The target was a DUF6440 domain-containing protein from Bacilli.

Target sequence: MSKENKSKGNKRSEVIENQGFAPTYEVIRDNKTGVLYMSLSSGFGSAMTLLVDRDGKPLVDNEF

Starting minibinder: GRIEYFVPPVQVPRKSGSSFTAVIAQFIDRDKGELGLAGVSAEGTGVSASRFIELLREAQEEVLREAPNASPRELAERARARLREKLRAQ

A model of the two together, with the target as the first chain:
């Protein structure tokens, strides 16, 4: 029940940021790997993308 | 149908408390209800955030012209790849 255990035990992925109002953008972290994704939700649909660096490699949050 | 395209910037937090900008190649076909997204970090590119957005906008226009029948999903992936080429030319 420590802070560290919340992110590891019960959530494989975590929304770490959200932005906007109709549409809404969310940044999602895969807590096993640190890999980052972005999703968009709108009234007519949704979509998701892997976030990449300038070289096309998956963007990774190494500090979680 | 008509393909709309946008380049929204999004701030992505780091655990350290700093943040960076991710820029999204977004394409929409409202008639088919289809969306395409491809995100890329502006961090470490050597160009300003505004220039980064400008280059991605150019990439979107180029790939839409080159592949007018491609889906929004394919267009987004092509635009991201084209941006990578433009960044190398900087």
């Amino acid at each position: 029940m420590s802070k560290e255990n919340k992110s590891k035990g019960n959530k494989r992925s975590e929304v770490i940021e959200n932005q906007g109002f109709a549409p809404t953008y969310e940044v999602i972290r895969d807590n096993k790997t640190g890999v980052l994704y972005m999703s968009l939700s709108s009234g007519f649909g949704s979509a998701m993308t892997l976030l990449v660096d300038r070289d096309g490699k998956p963007l990774v949050d190494n500090e979680f | 149908g008509r393909i709309e395209y946008f380049v929204p910037p999004v701030q992505v937090p780091r655990k350290s408390g700093s943040s960076f900008t991710a820029v999204i190649a977004q394409f929409i076909d409202r008639d088919k209800g289809e969306l395409g997204l491809a995100g890329v970090s502006a961090e470490g590119t050597g160009v300003s955030a505004s220039r980064f957005i400008e280059l991605l906008r150019e990439a979107q226009e180029e790939v839409l012209r080159e592949a007018p029948n491609a889906s929004p999903r394919e267009l987004a992936e092509r635009a991201r790849a084209r941006l990578r080429e433009k960044l190398r030319a900087q």

Every binding outcome here was computed from a predicted structure, and nothing was measured.

## Round 1: K15→G + A22→V

The binder's loop residue K15 rested against target E63 and F64, while A22, on a strand, grazed target L51. The pair was predicted to be harmless but no improvement, so the starting sequence remained the working design. V22 packed against target L51, whereas G15 kept only faint contacts. Gains and losses may have cancelled.

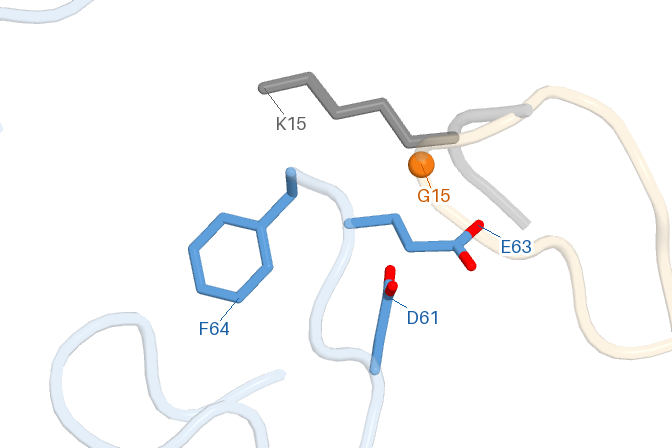
K15→G near target D61, E63 and F64, with the old side chain gray, the new one orange and the target's residues blue. Only one of the repeated predictions is pictured each time, with dashes for its possible hydrogen bonds; the description keeps to bonds found in a majority of the models.

## Round 2: P13→A + K15→E + L37→V + R80→E

P13 touched target E17, K15 met target E63 and F64, and strand residue L37 lay across target S39, L40, A47 and T49. From a helix, R80 hydrogen-bonded to target T49 and L50. The variant scored below the working design and had no reliable pose. A shorter side chain at 37, or glutamate beside acidic target E63, may have contributed.

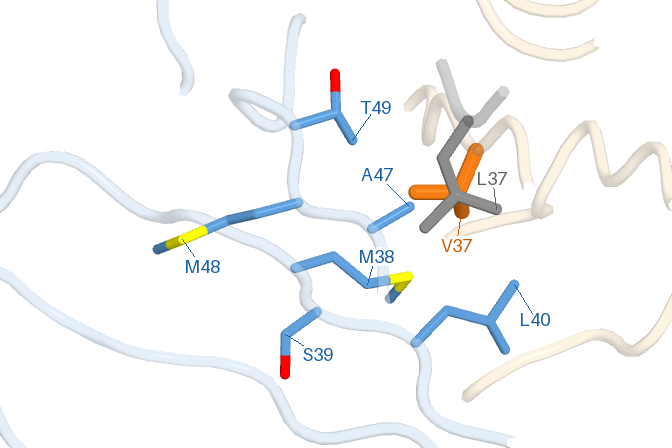
L37→V beside target S39, L40, A47 and T49.

## Round 3: P9→T + A22→R + S41→R + R80→K

Strand residues P9 and S41 made backbone hydrogen bonds to target Q19 and V52, respectively. A22 sat near target L51, and R80 bonded to target T49 and L50. These changes were expected to reduce affinity greatly. The binder could not be placed confidently, perhaps because two arginines faced a largely hydrophobic surface.

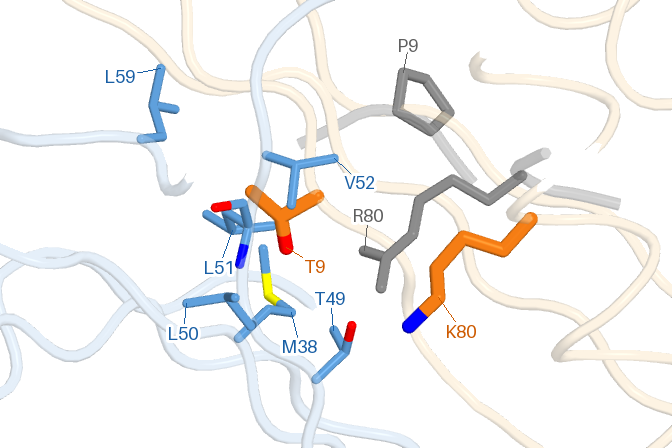
R80→K + P9→T, overlaid on the earlier design's pose, with target T49, L50 and V52.

## Round 4: S16→D + I24→F + A38→F + G44→E

Loop residues S16 and G44 formed backbone hydrogen bonds to target E63 and R54. On the strands, I24 touched target M38 and A38 brushed target T49. By the model, this variant was less likely to bind. F24 additionally reached target Y25, but both loop bonds disappeared, which may have outweighed the added packing.

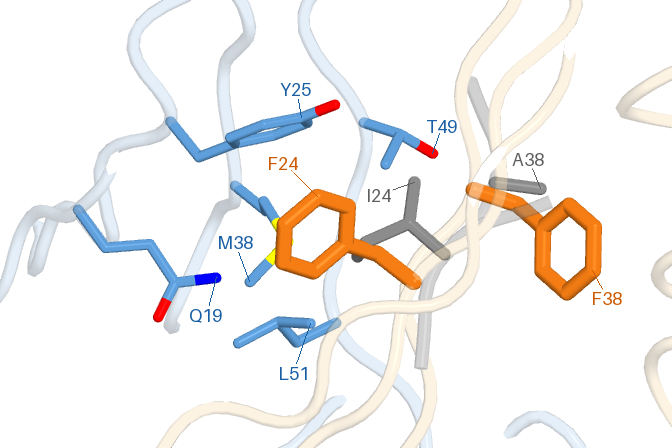
I24→F + A38→F with target Y25, M38 and T49.

## Round 5: P8→R + P9→T

At a loop-to-strand junction, P8 leaned on target Y25 and P9 had its backbone bond to target Q19. The pair was predicted to be helpful and entered the working design. R8 kept the packing and hydrogen-bonded to target Y25, while T9 only skimmed target Q19. Binder K15 also gained a backbone bond to target D61, although Q11 lost one to target Q19. Removing two rigid prolines may have let the segment settle differently.

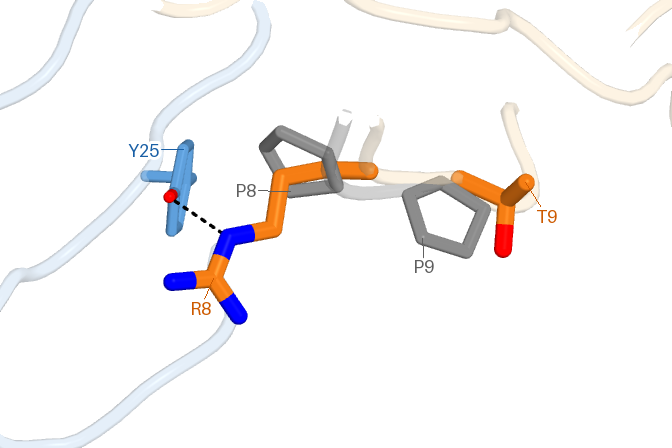
P8→R + P9→T beside target Y25.

## Round 6: G44→W + T45→E

In this binder loop, G44 lightly touched target R54, while T45 packed against it and made a backbone hydrogen bond. The result scored below the working design. W44 lay against target R54, but E45 had no lasting contact, suggesting that tryptophan packing did not replace what threonine had supplied.

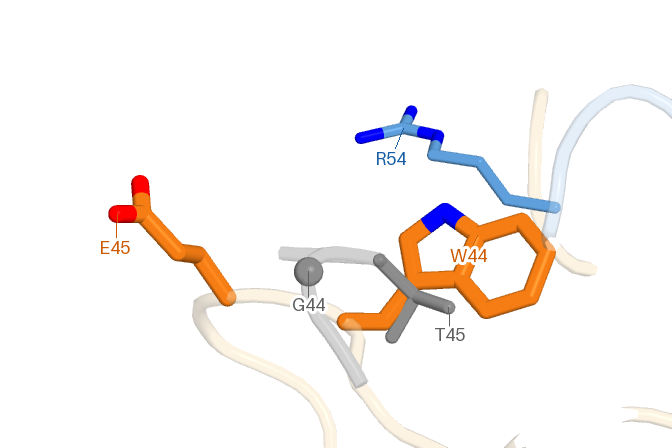
G44→W + T45→E beside target R54.

## Round 7: S19→R + G39→A

Both positions lay on strands. S19 had no consistent partner, and G39 paired its backbone with that of target V52. The changes were expected to enhance affinity, and both were carried forward. R19 formed a salt bridge with target E17, while A39 kept the backbone bond and set its methyl group against target M38 and L51. Charge pairing, the filling of a small hydrophobic gap, or both could explain the gain.

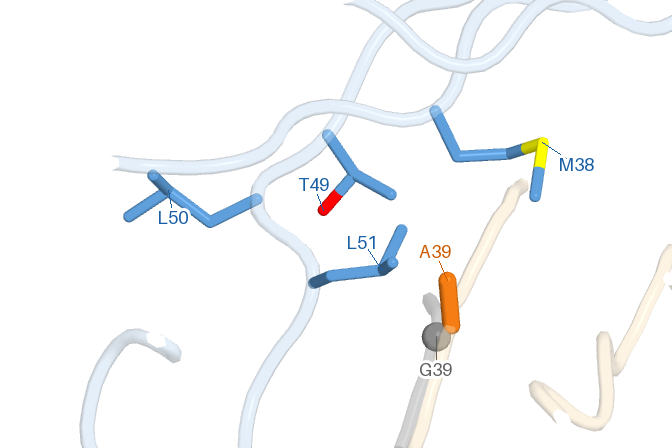
G39→A among target M38, T49, L50 and L51.

## Round 8: A39→V + T45→V

A39 nestled against target M38 and L51, and T45 had a backbone bond to target R54. The two valines were predicted to be very harmful. Backbone bonds survived at both positions, and V39 even reached target T49. However, binder F20 lost target L51 and binder L37 lost target M38. Branched valine may have wedged the surfaces apart, though the contacts hardly explain so large a drop.

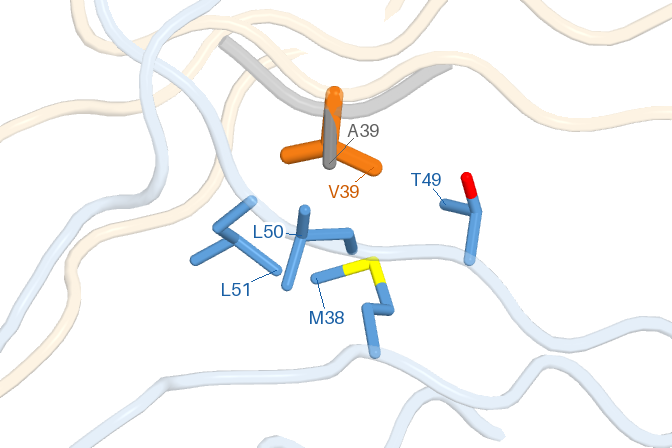
A39→V among target M38, T49, L50 and L51.

## Round 9: L37→H + S41→W

L37 covered the target patch of M38, S39, L40, A47 and T49. S41 paired with target V52 and touched target L59. The model made this variant far less likely to bind and gave no dependable pose. Polar histidine may have suited the greasy patch poorly, or bulky tryptophan may have obstructed strand pairing.

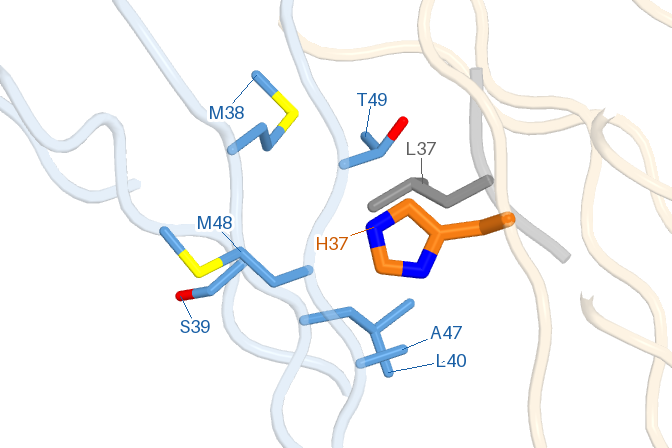
L37→H with target M38, L40, A47 and T49.

## Round 10: R30→F + L35→R + L37→K + A38→L

Loop residue R30 touched target F44, and strand residue L35 spanned target L40, F44, G45 and S46. L37 occupied its patch, with A38 just reaching target T49. This set scored far below the working design, and its placement was uncertain. A plausible cause was exchanging two leucines for charged side chains, which are costly to bury.

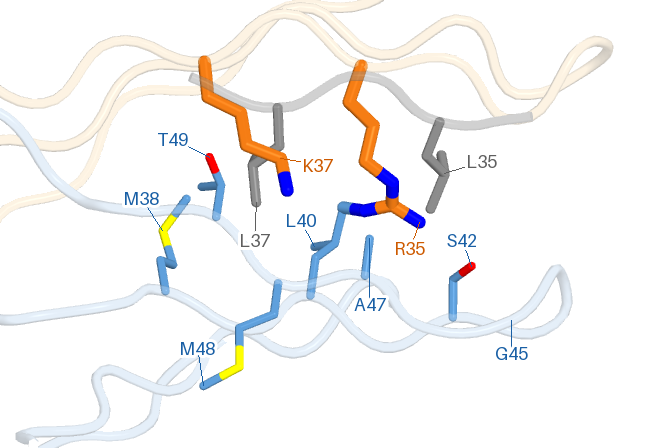
L37→K + L35→R with target M38, L40, G45 and A47.

## Round 11: L37→S + R80→N

L37 sat on the patch around target L40, while R80 now rested against target V52. A large loss of affinity was predicted. No trustworthy pose emerged, but both replacements were shorter and polar, so they probably left hydrophobic target surface uncovered.

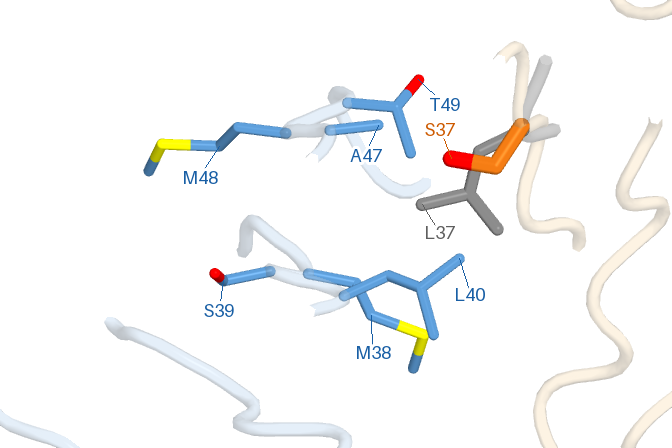
L37→S with target M38, L40, A47 and T49.

## Round 12: T9→L + Q26→M

In the working design, T9 had a backbone bond to target Q19. Strand residue Q26 hydrogen-bonded to target Y25 and touched target L40. The pair was predicted to be strongly harmful. L9 lost steady contact, and M26 packed against target Y25 and L40 without the hydrogen bond. Either missing bond could have mattered.

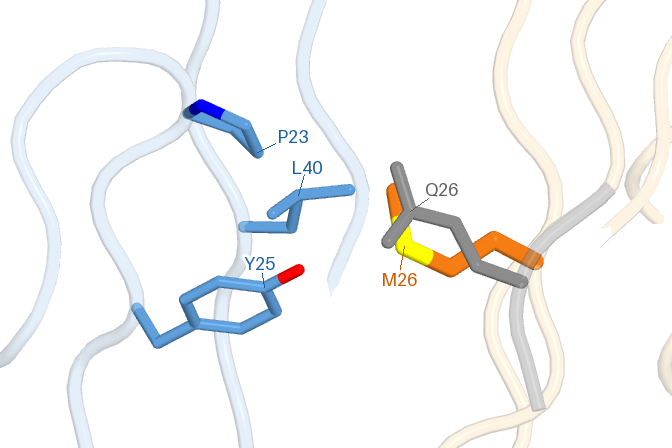
Q26→M near target P23, Y25 and L40.

## Round 13: V10→Q + A39→E + T45→I + R80→V

Strand residue V10 contacted target Q19 and M38, and A39 fitted against target M38 and L51. T45 bonded to target R54, and R80 met target V52. Binding became much less likely, by the model, with no convincing pose. Glutamate in the snug, nonpolar space at 39 was one suspect among the four changes.

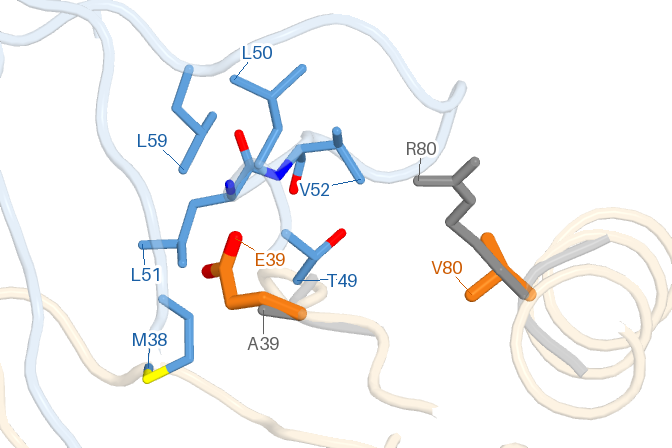
A39→E + R80→V, overlaid on the earlier design's pose, with target M38, L51 and V52.

## Round 14: R8→W + V12→R + V40→F + L87→D

R8 touched target Y25, and strand residues V12 and V40 met target V27 and V52, respectively. Helix residue L87 packed against target R54 and made a backbone bond to it. The variant scored far below the working design and could not be positioned reliably. New charges at 12 and 87, or crowding at 40, may have disrupted packing.

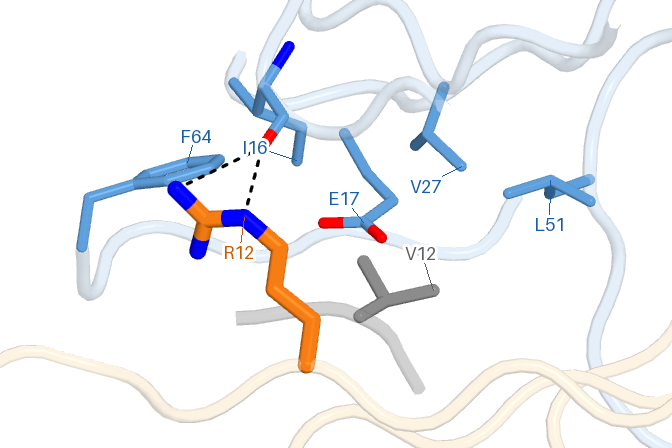
V12→R near target I16, E17, V27 and L51.

## Round 15: K15→T + Q26→M

K15 had a backbone bond to target D61 but lay near the like charge of target R29. Q26 hydrogen-bonded to target Y25. The changes were expected to reduce affinity sharply. T15 made seemingly favorable hydrogen bonds to target R29 and D61, while M26 retained only target L40. Both variants carrying Q26→M had fared badly, pointing to the bond with target Y25, although that change was never tested alone.

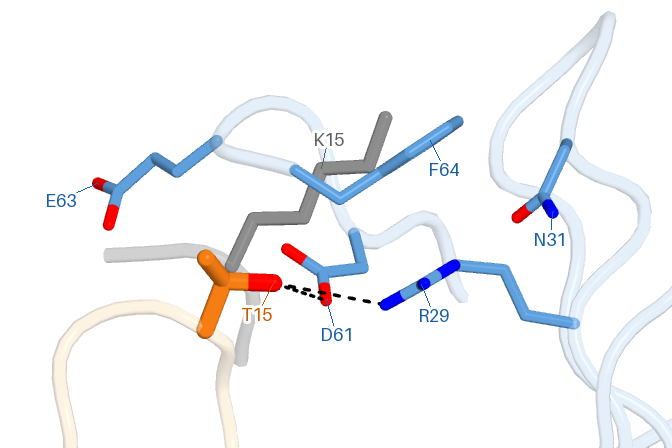
K15→T with target R29, D61, E63 and F64.

## Round 16: R8→P + Q26→E + L37→I + G44→D

R8 rested on target Y25, and Q26 hydrogen-bonded to it. L37 covered the patch around target L40, and G44 grazed target R54. The combination scored above the working design and replaced it. The restored P8 still touched target Y25, E26 preserved the hydrogen bond, and D44 stayed marginal. I37 traded target S39 for M48. Isoleucine may have fitted better, or glutamate may have accepted a stronger hydrogen bond, but no change was isolated.

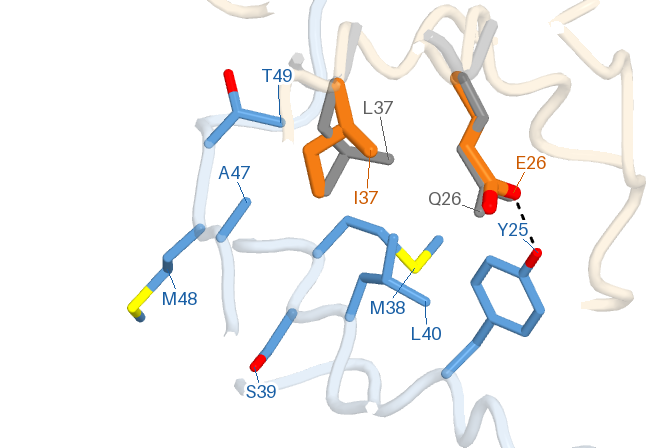
L37→I + Q26→E with target Y25, L40, A47 and M48.

## The resulting design

Round 16 gave the best design, which scored far above the start and carried P9→T + S19→R + Q26→E + L37→I + G39→A + G44→D.

Final sequence: GRIEYFVPTVQVPRKSGSRFTAVIAEFIDRDKGELGIAAVSAEDTGVSASRFIELLREAQEEVLREAPNASPRELAERARARLREKLRAQ

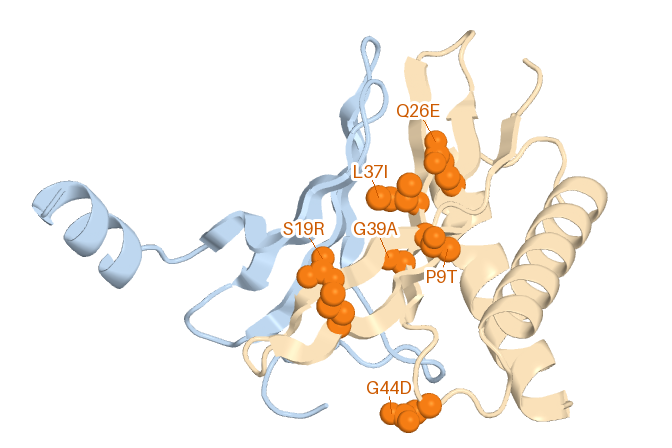
The whole final complex, with the target pale blue, the binder pale orange and side chains that differ from the start as orange spheres.

## What this target wants

The predictions favored a binder strand that paired with the backbone of target V52 through positions 39 and 41, beside well-fitted hydrophobic side chains. These were leucine at 35, isoleucine or leucine at 37, and a small alanine at 39 against target M38 and L51. Binder V10, V12, F20 and I24 extended the nonpolar surface. Around it, the favored designs had a hydrogen-bonding glutamine or glutamate at 26 for target Y25, and arginine at 19 opposite target E17.

The predictions disfavored variants with polar or charged residues at 10, 12, 35 or 37, larger side chains at 39 or 41, or methionine at 26. Because changes always came in groups, these preferences remain inferences about individual positions.